Target, a ClpX-type ZB domain-containing protein from Phycisphaerae: MFKPGTDENNVQMSDVLCDFCHREWTDELPLLEGHRGRMICGNCLSIAYQLLANERSSNAEAGYTCTLCREGPEDRAALDRTEERGWASPATGAAVCARCVRQAAGALHKDPDFPWSKPPRVAPS

Starting nanobody binder, numbered sequentially along the chain: QVQLQESGGGLVQPGGSLRLSCAASGTLSRSLGVGWYRQAPGKERELVASILFGDNTDYAESVEGRFTISRDNVKNTLYLQMNSLKPEDTAMYYCRDYRRDSWGQGTQVTVSS

Predicted complex (target, then binder):
Amino acid sequence: MFKPGTDENNVQMSDVLCDFCHREWTDELPLLEGHRGRMICGNCLSIAYQLLANERSSNAEAGYTCTLCREGPEDRAALDRTEERGWASPATGAAVCARCVRQAAGALHKDPDFPWSKPPRVAPS
Amino acid sequence: QVQLQESGGGLVQPGGSLRLSCAASGTLSRSLGVGWYRQAPGKERELVASILFGDNTDYAESVEGRFTISRDNVKNTLYLQMNSLKPEDTAMYYCRDYRRDSWGQGTQVTVSS
């Protein structure tokens, strides 16, 4: 998200926040942009990826709206995605779907500016 | 710093088409959006179209259905296909890469009879 009063013609890194933790964009904290200026940072992406991809679990309510793609339960049903897992941030309550987390992880993993990688899977017990 | 250079603007009649190009001197961002903005005389610069992660796109309501944004990551080039052009589309068009904090010089699009 952009801070209130941000000048769109002169956006500074400190004007841009993660929608999931409200930390500012920095050289050490990459952000990925979703629809309508919504943002997820690398730290929140790692946490979401761990829950949704590695653990194959969900903590978002079934009726959640994804912050990054803006799809709600009706949109997902129309696209045959009714069982989409979601991660809800404990810090802000914002939620993100597993589809967006997978796409964002793929994009950030390939980004030459940041040494981000997918969280390792915990060995099966 | 990545340098951006727009081209493809010009004078066109209403209903016509133009294709804008934005050549980047290096890799365009894959994490933050890259996109096209425009500024008409006496108006604020506004977003026209952007490409996001996973090739998702956003369009301004005024251009949706008429304009198509795309990118070529091999050529490091961003495109804007503009169809069904209207006099209201007359503006200086700029490309931007937020991660690089880079703007192009702009290319003029003029739609008049």
């Amino acid at each position: 998200m952009f801070k209130p009063g941000t000048d769109e013609n002169n956006v500074q890194m400190s004007d841009v926040l993660c929608d999931f933790c409200h930390r500012e964009w920095t050289d050490e904290l990459p952000l990925l942009e979703g629809h309508r200026g919504r943002m997820i940072c690398g730290n929140c992406l790692s946490i979401a990826y761990q829950l949704l991809a590695n653990e194959r679990s969900s903590n978002a309510e079934a009726g959640y709206t994804c912050t990054l793609c803006r799809e709600g339960p009706e949109d997902r049903a129309a696209l045959d995605r009714t069982e989409e897992r979601g991660w809800a941030s404990p810090a802000t309550g914002a939620a993100v779907c597993a589809r967006c987390v997978r796409q964002a992880a793929g994009a950030l993993h390939k980004d030459p500016d940041f040494p981000w990688s997918k969280p390792p899977r915990v060995a099966p017990s | 710093q990545v340098q951006l250079q727009e081209s493809g603007g010009g004078l066109v009649q209403p209903g016509g088409s133009l294709r804008l190009s934005c050549a980047a001197s290096g890799t365009l961002s894959r994490s933050l959006g890259v996109g096209w903005y425009r500024q008409a005389p006496g108006k604020e610069r506004e977003l026209v179209a952007s490409i996001l992660f996973g090739d998702n796109t956003d369009y301004a309501e005024s251009v949706e259905g008429r304009f198509t944004i795309s990118r070529d990551n091999v050529k490091n080039t961003l495109y804007l296909q503009m169809n069904s052009l209207k006099p209201e589309d007359t503006a200086m068009y700029y490309c931007r890469d937020y991660r690089r904090d880079s703007w192009g010089q702009g290319t003029q699009v003029t739609v008049s009879s």

All structures and outcomes below were predicted computationally, and none was confirmed by experiment.

## Candidate 1: Tyr98Arg

Binder Tyr98, in CDR3, lay against target Val11. With arginine there, the modelled interface improved greatly, and this candidate became the parent sequence. Arg98 formed a salt bridge with target Glu33, while binder Arg30 and Leu32 gained contacts with target Lys110 and Glu33, respectively. The gain may have come from the charge pairing or from removing a poorly suited aromatic ring; this comparison could not separate them.

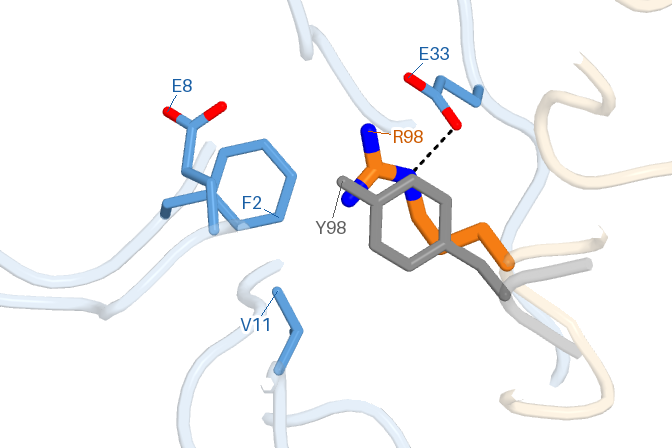
Tyr98Arg near target Val11 and Glu33, with the old side chain in gray, the new one in orange and target residues in blue. Dashes in these pictures mark polar contacts in a single prediction; the text goes by what most predictions agree on, which may be fewer bonds.

## Candidate 2: Phe53Val

In CDR2, Phe53 touched target Leu32, Glu33, Gly34, Leu68, Cys100, Gln103 and Ala104. The calculation disfavored valine. It retained only the Leu32, Glu33 and Ala104 contacts, and added a backbone hydrogen bond to Glu33. The shorter side chain probably left this largely nonpolar pocket underfilled.

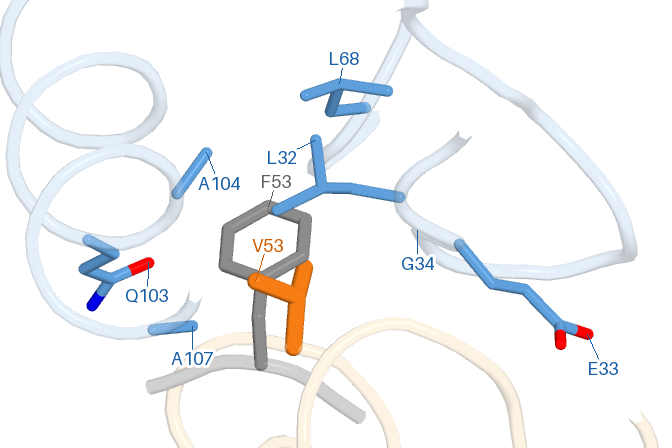
Phe53Val with target Leu32, Leu68, Gln103 and Ala104.

## Candidate 3: Asn56Ile

Asn56, also in CDR2, was hydrogen-bonded to target Gln103. Isoleucine left the prediction essentially unchanged, and the parent sequence was kept. Ile56 rested on target His35 and Cys69, and binder Asp55 paired with target Arg99, but binder Leu32 and Leu52 lost contacts. These gains and losses may have cancelled.

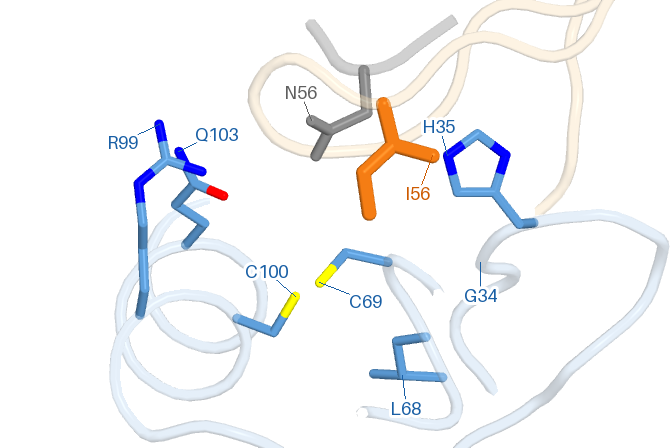
Asn56Ile with target His35, Cys69 and Gln103.

## Candidate 4: Arg30His

The CDR1 residue Arg30 lay alongside target Lys110. Histidine came out level with the parent sequence and was not retained. It touched target Ala107 instead, suggesting that the Lys110 contact was easily replaced.

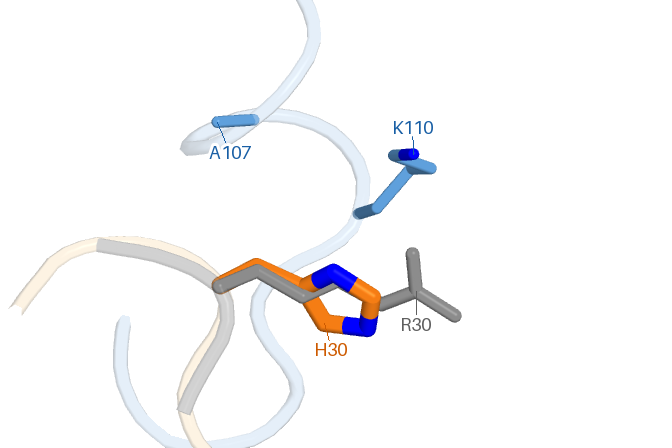
Arg30His with target Ala107 and Lys110.

## Candidate 5: Leu52Arg

Leu52, in CDR2, covered the target strand at Glu33, Gly34 and His35. Arginine was predicted to impair binding. Although it formed a salt bridge with Glu33 and a hydrogen bond to the Gly34 backbone, binder Gly33 lost its backbone hydrogen bond to target Glu33, and binder Ser31 its bond to Asp111. Accommodating the long, charged side chain may have disturbed CDR1.

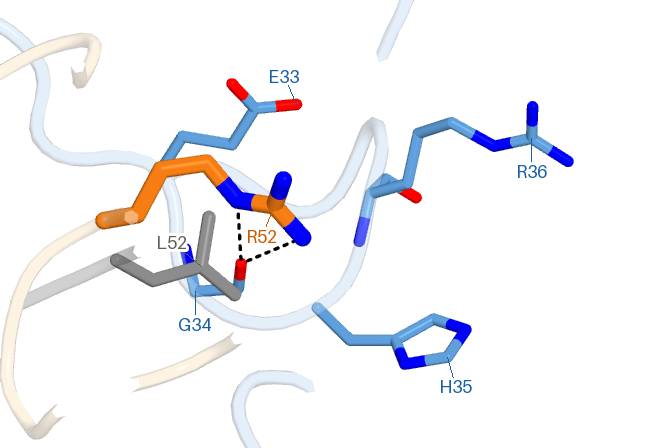
Leu52Arg with target Glu33, Gly34, His35 and Arg36.

## Candidate 6: Arg99Asn

Binder Arg99, in CDR3, formed a salt bridge with target Asp113 and touched Phe114. The modelled interface deteriorated with asparagine. The Phe114 contact survived, but only a hydrogen bond linked the residue to Asp113, so this acidic loop probably preferred a long, positively charged partner.

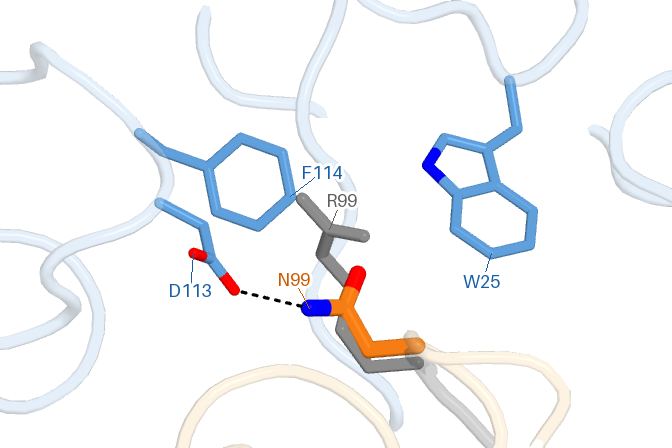
Binder Arg99Asn with target Trp25, Asp113 and Phe114.

## Candidate 7: Ser31Phe

Ser31, in CDR1, touched target Leu32 and hydrogen-bonded to Asp111 and, backbone to backbone, to Glu33. Phenylalanine came out behind in the prediction. Its ring reached target Leu31 and Phe114, but the Asp111 hydrogen bond disappeared, and neighboring binder Arg30 and Leu32 lost contacts. The site was probably too tight for an aromatic ring.

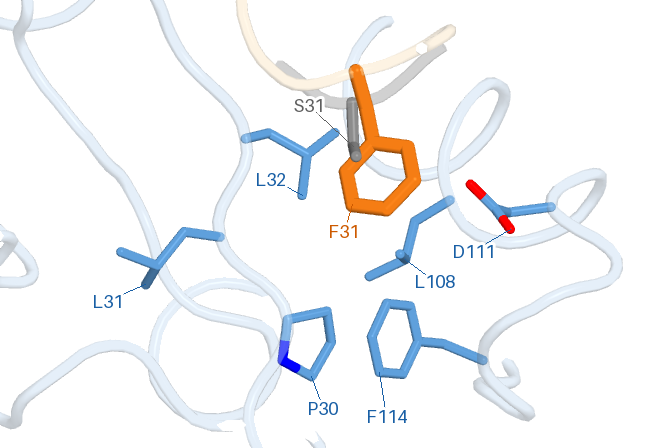
Ser31Phe with target Leu31, Leu32, Asp111 and Phe114.

## Candidate 8: Arg30Tyr

Arg30, whose contact was with target Lys110, was next replaced by tyrosine. The calculation showed no clear preference, so arginine stayed. Tyr30 spread over target Ala107, Lys110 and Asp111, with a backbone hydrogen bond to Asp111, while binder Arg99 lost its salt bridge to Asp113. That loss may have offset the broader contact.

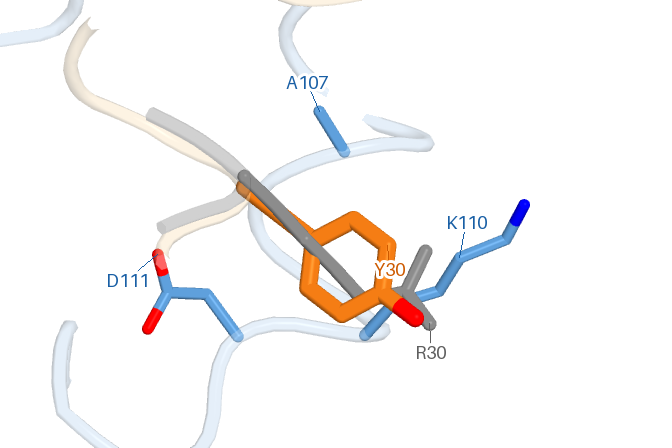
Arg30Tyr with target Ala107, Lys110 and Asp111.

## Candidate 9: Asn56Gly

This mutation removed the side chain of Asn56, the hydrogen-bond partner of target Gln103. Predicted binding hardly moved, and the parent sequence stood. Gly56 only grazed target His35. Together with the isoleucine result, this suggested that the Gln103 bond contributed little.

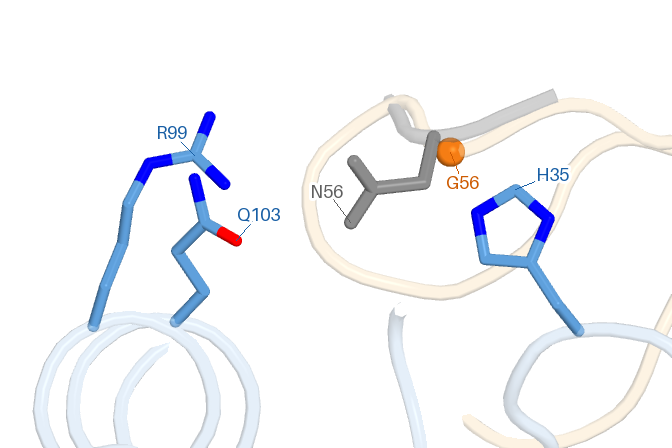
Asn56Gly with target His35, Arg99 and Gln103.

## Candidate 10: Phe53Tyr + Asn56Asp + Asp58Asn

Within CDR2, Phe53 filled the pocket between target Leu32 and Ala104, Asn56 bonded to Gln103, and Asp58 hydrogen-bonded to His35 and the Arg36 backbone. The combination was strongly disfavored by the calculation. Tyr53 kept most pocket contacts but lost Cys100, Asp56 bonded to His35, and Asn58 lost both its hydrogen bonds. A hydroxyl in a nonpolar pocket or the relocation of the negative charge could have been responsible, but neither was tested alone.

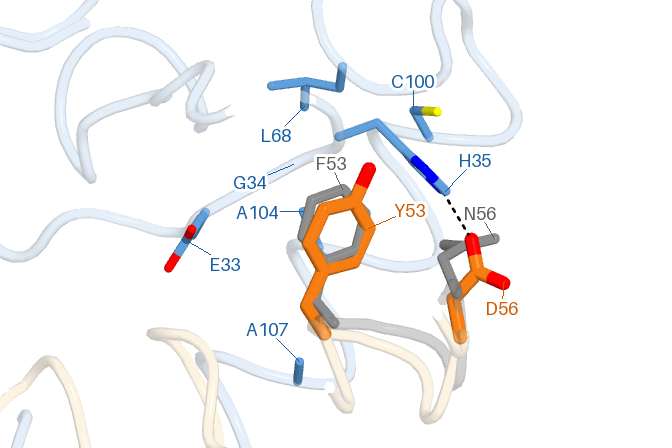
Phe53Tyr and Asn56Asp with target His35, Leu68, Cys100 and Ala104.

## Candidate 11: Ser31Thr

Ser31, which touched target Leu32 and bonded to Glu33 and Asp111, was changed to threonine. This candidate came out ahead in the prediction and became the parent sequence. Thr31 preserved both hydrogen bonds and added close contacts with target Leu108 and Asp111. Its extra methyl group probably filled a small space without the crowding inferred for phenylalanine.

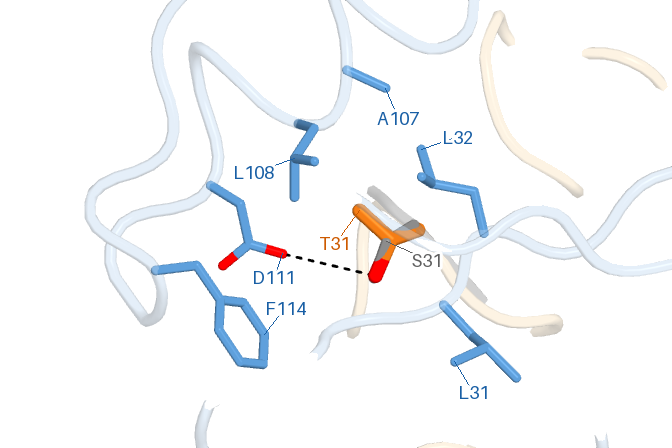
Ser31Thr with target Leu32, Leu108 and Asp111.

## Candidate 12: Arg98Val

In the new parent sequence, Arg98 touched target Met13 and formed a salt bridge with Glu33. Valine was neither favored nor disfavored, and was not carried forward. Val98 contacted target Gln12 and Met13, and binder framework residues Tyr37 and Leu47 engaged target Asn9. Binder Thr31 lost its Leu108 contact and Asp111 hydrogen bond. The salt bridge thus appeared replaceable.

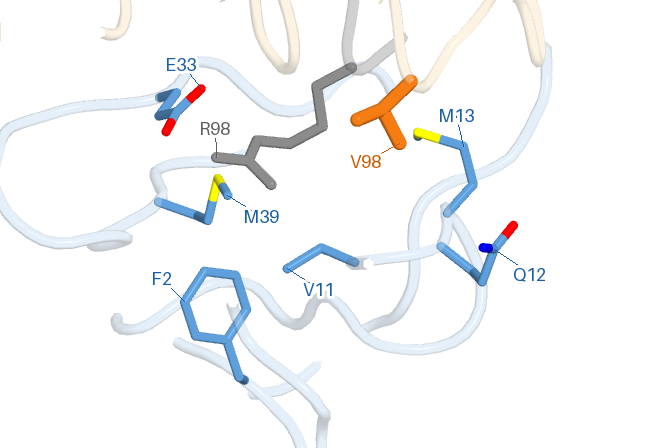
Arg98Val with target Gln12, Met13 and Glu33.

## Candidate 13: Arg98Ile

Isoleucine was also tried in place of Arg98, the partner of target Met13 and Glu33. The modelled interface held steady, leaving the parent sequence in place. Ile98 leaned on target Val11, and binder Thr31 lost the same interactions as before. Since both aliphatic residues matched arginine, the large gain in candidate 1 probably owed more to removing tyrosine than to adding charge.

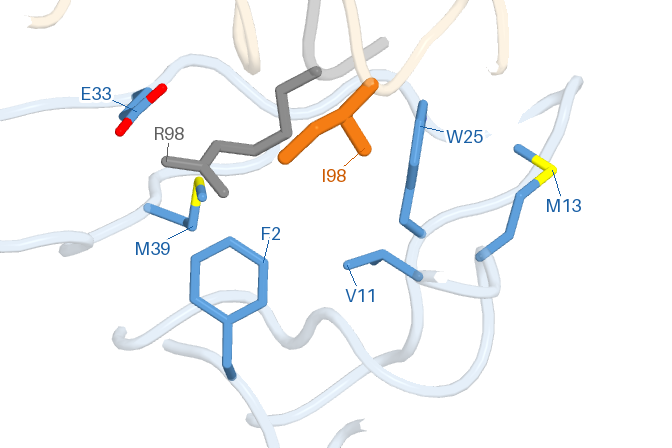
Arg98Ile with target Val11, Met13 and Glu33.

## Candidate 14: Thr31Val + Phe53Tyr + Gly54Leu

Thr31 touched target Leu32 and Leu108 and bonded to Asp111, Phe53 occupied its pocket, and the adjacent Gly54 just reached target Gln103. Together, the mutations were predicted to impair binding severely. Val31 could not form the side-chain hydrogen bond, Tyr53 lost Gly34 and Leu68, and Leu54 pressed against Gln103 as binder Asn56 lost its bond there. Tyr53 was shared with candidate 10, which made it a suspect, although its own effect remained unknown.

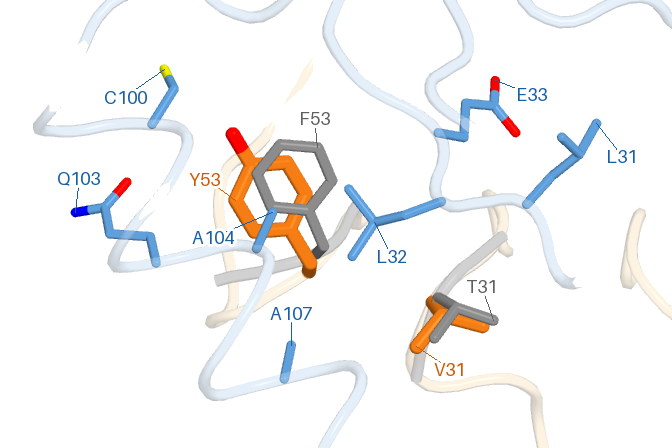
Phe53Tyr and Thr31Val with target Leu32, Glu33, Gln103 and Ala104.

## Candidate 15: Phe53Gln

Glutamine replaced Phe53, whose contacts in this parent sequence were target Leu32, Glu33, Gly34, Leu68, Gln103 and Ala104. The modelled interface deteriorated. Gln53 hydrogen-bonded to the backbones of Glu33 and Ala104 but no longer reached Gly34 or Leu68. Polar bonds apparently did not compensate for the broad nonpolar face of the ring.

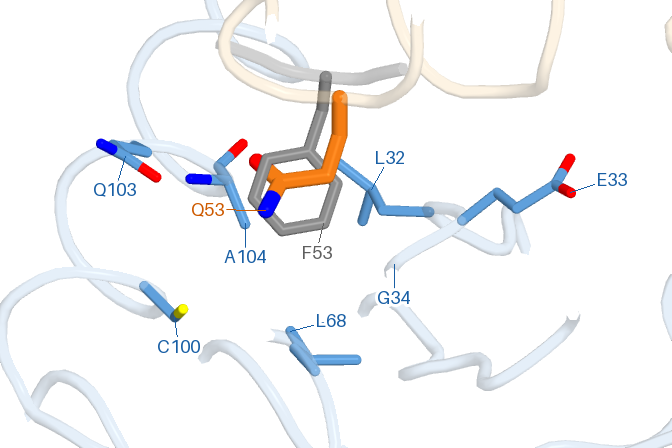
Phe53Gln with target Leu32, Gly34, Leu68 and Ala104.

## Candidate 16: Phe53Ala

The same ring, spanning target Leu32 to Leu68 and Ala104, was trimmed to alanine. This candidate fell behind the parent sequence in the prediction. Ala53 made only a contact with target Leu32 and a backbone hydrogen bond to Glu33. As with valine, an underfilled pocket was the likely cause.

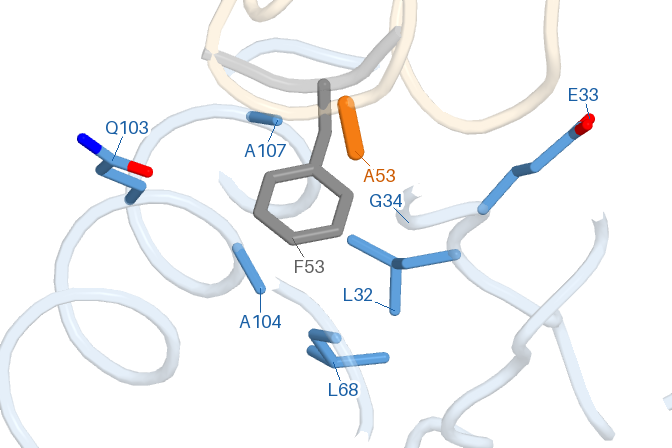
Phe53Ala with target Leu32, Glu33, Leu68 and Ala104.

## Candidate 17: Gly54Arg

Gly54, in CDR2, made only slight contact with target Gln103. Arginine was disfavored by the calculation. It lay against Gln103 without gaining a salt bridge, while binder Phe53 lost contact with target Gly34 and binder Arg96 lost its bond to the Val11 backbone. A bulky side chain may have shifted the loop or restricted a conformation open to glycine, which would also fit the leucine in candidate 14.

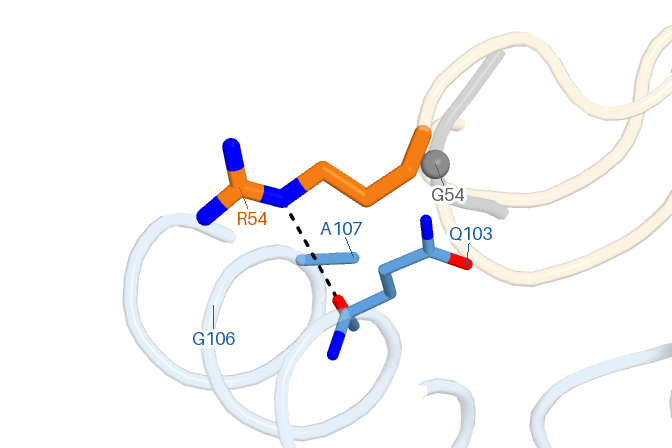
Gly54Arg with target Gln103, Gly106 and Ala107.

## Candidate 18: Leu52Gly + Arg98Ala + Arg100His

Leu52 covered target Glu33 to His35, while in CDR3, Arg98 and Arg100 formed salt bridges with target Glu33 and Asp113, respectively. The combination was predicted to improve binding and was carried forward. Gly52 and Ala98 only brushed the target, and His100 hydrogen-bonded to Asp113. Binder Thr27 gained a contact with target Pro112, and binder Tyr37 and Leu47 engaged Asn9, although Thr31 lost its Leu108 contact and Asp111 hydrogen bond. Smaller side chains may have let the binder settle differently, but the contacts did not clearly explain the gain, and no single mutation could be credited.

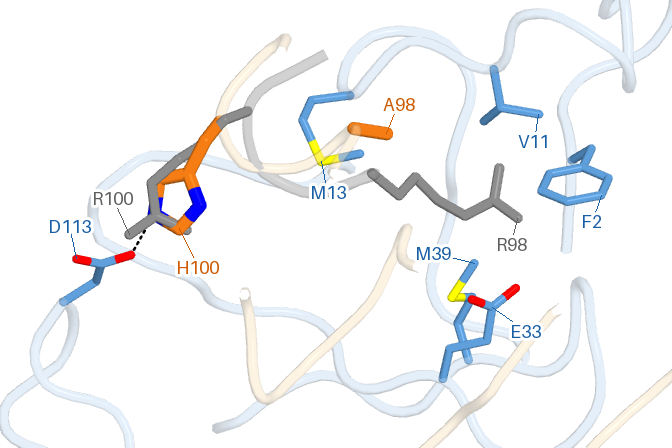
Arg98Ala and Arg100His with target Val11, Met13, Glu33 and Asp113.

## Final design and target preferences

Candidate 18 was the best design overall, with a confidently predicted interface that came out far ahead of the starting one. It differed from the start by Ser31Thr + Leu52Gly + Tyr98Ala + Arg100His.

Final sequence: QVQLQESGGGLVQPGGSLRLSCAASGTLSRTLGVGWYRQAPGKERELVASIGFGDNTDYAESVEGRFTISRDNVKNTLYLQMNSLKPEDTAMYYCRDARHDSWGQGTQVTVSS

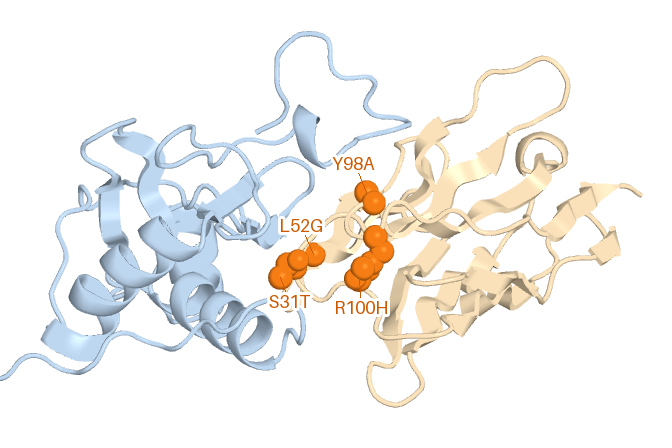
The final complex, with the target in pale blue, the binder in pale orange and side chains that differ from the start as orange spheres.

The predictions favored a binder built around the target strand from Leu31 to His35, with backbone hydrogen bonds from binder Thr31, Gly33 and Phe53 to target Glu33. Position 53 was best served by phenylalanine, filling the pocket lined by target Leu32, Leu68, Cys100 and Ala104. Position 31 preferred the compact threonine, and binder position 99 a long, positive side chain reaching target Asp113 and Phe114. Asp58 bonded to target His35 and Arg36 and finally paired with Arg70, although its importance was never isolated.

Other positions were more permissive. Positions 30 and 56 accepted varied side chains, and position 98 did comparably well with arginine, valine or isoleucine. The best combination had glycine at 52, alanine at 98 and histidine at 100.

The predictions argued against smaller or polar replacements for Phe53, phenylalanine at 31, tyrosine at 98, asparagine at 99 and arginine at 52 or 54. Tyrosine at 53 appeared only in strongly disfavored combinations. Overall, they favored filling the nonpolar pocket and avoiding bulk around it and along the strand, more than simply adding salt bridges or hydrogen bonds.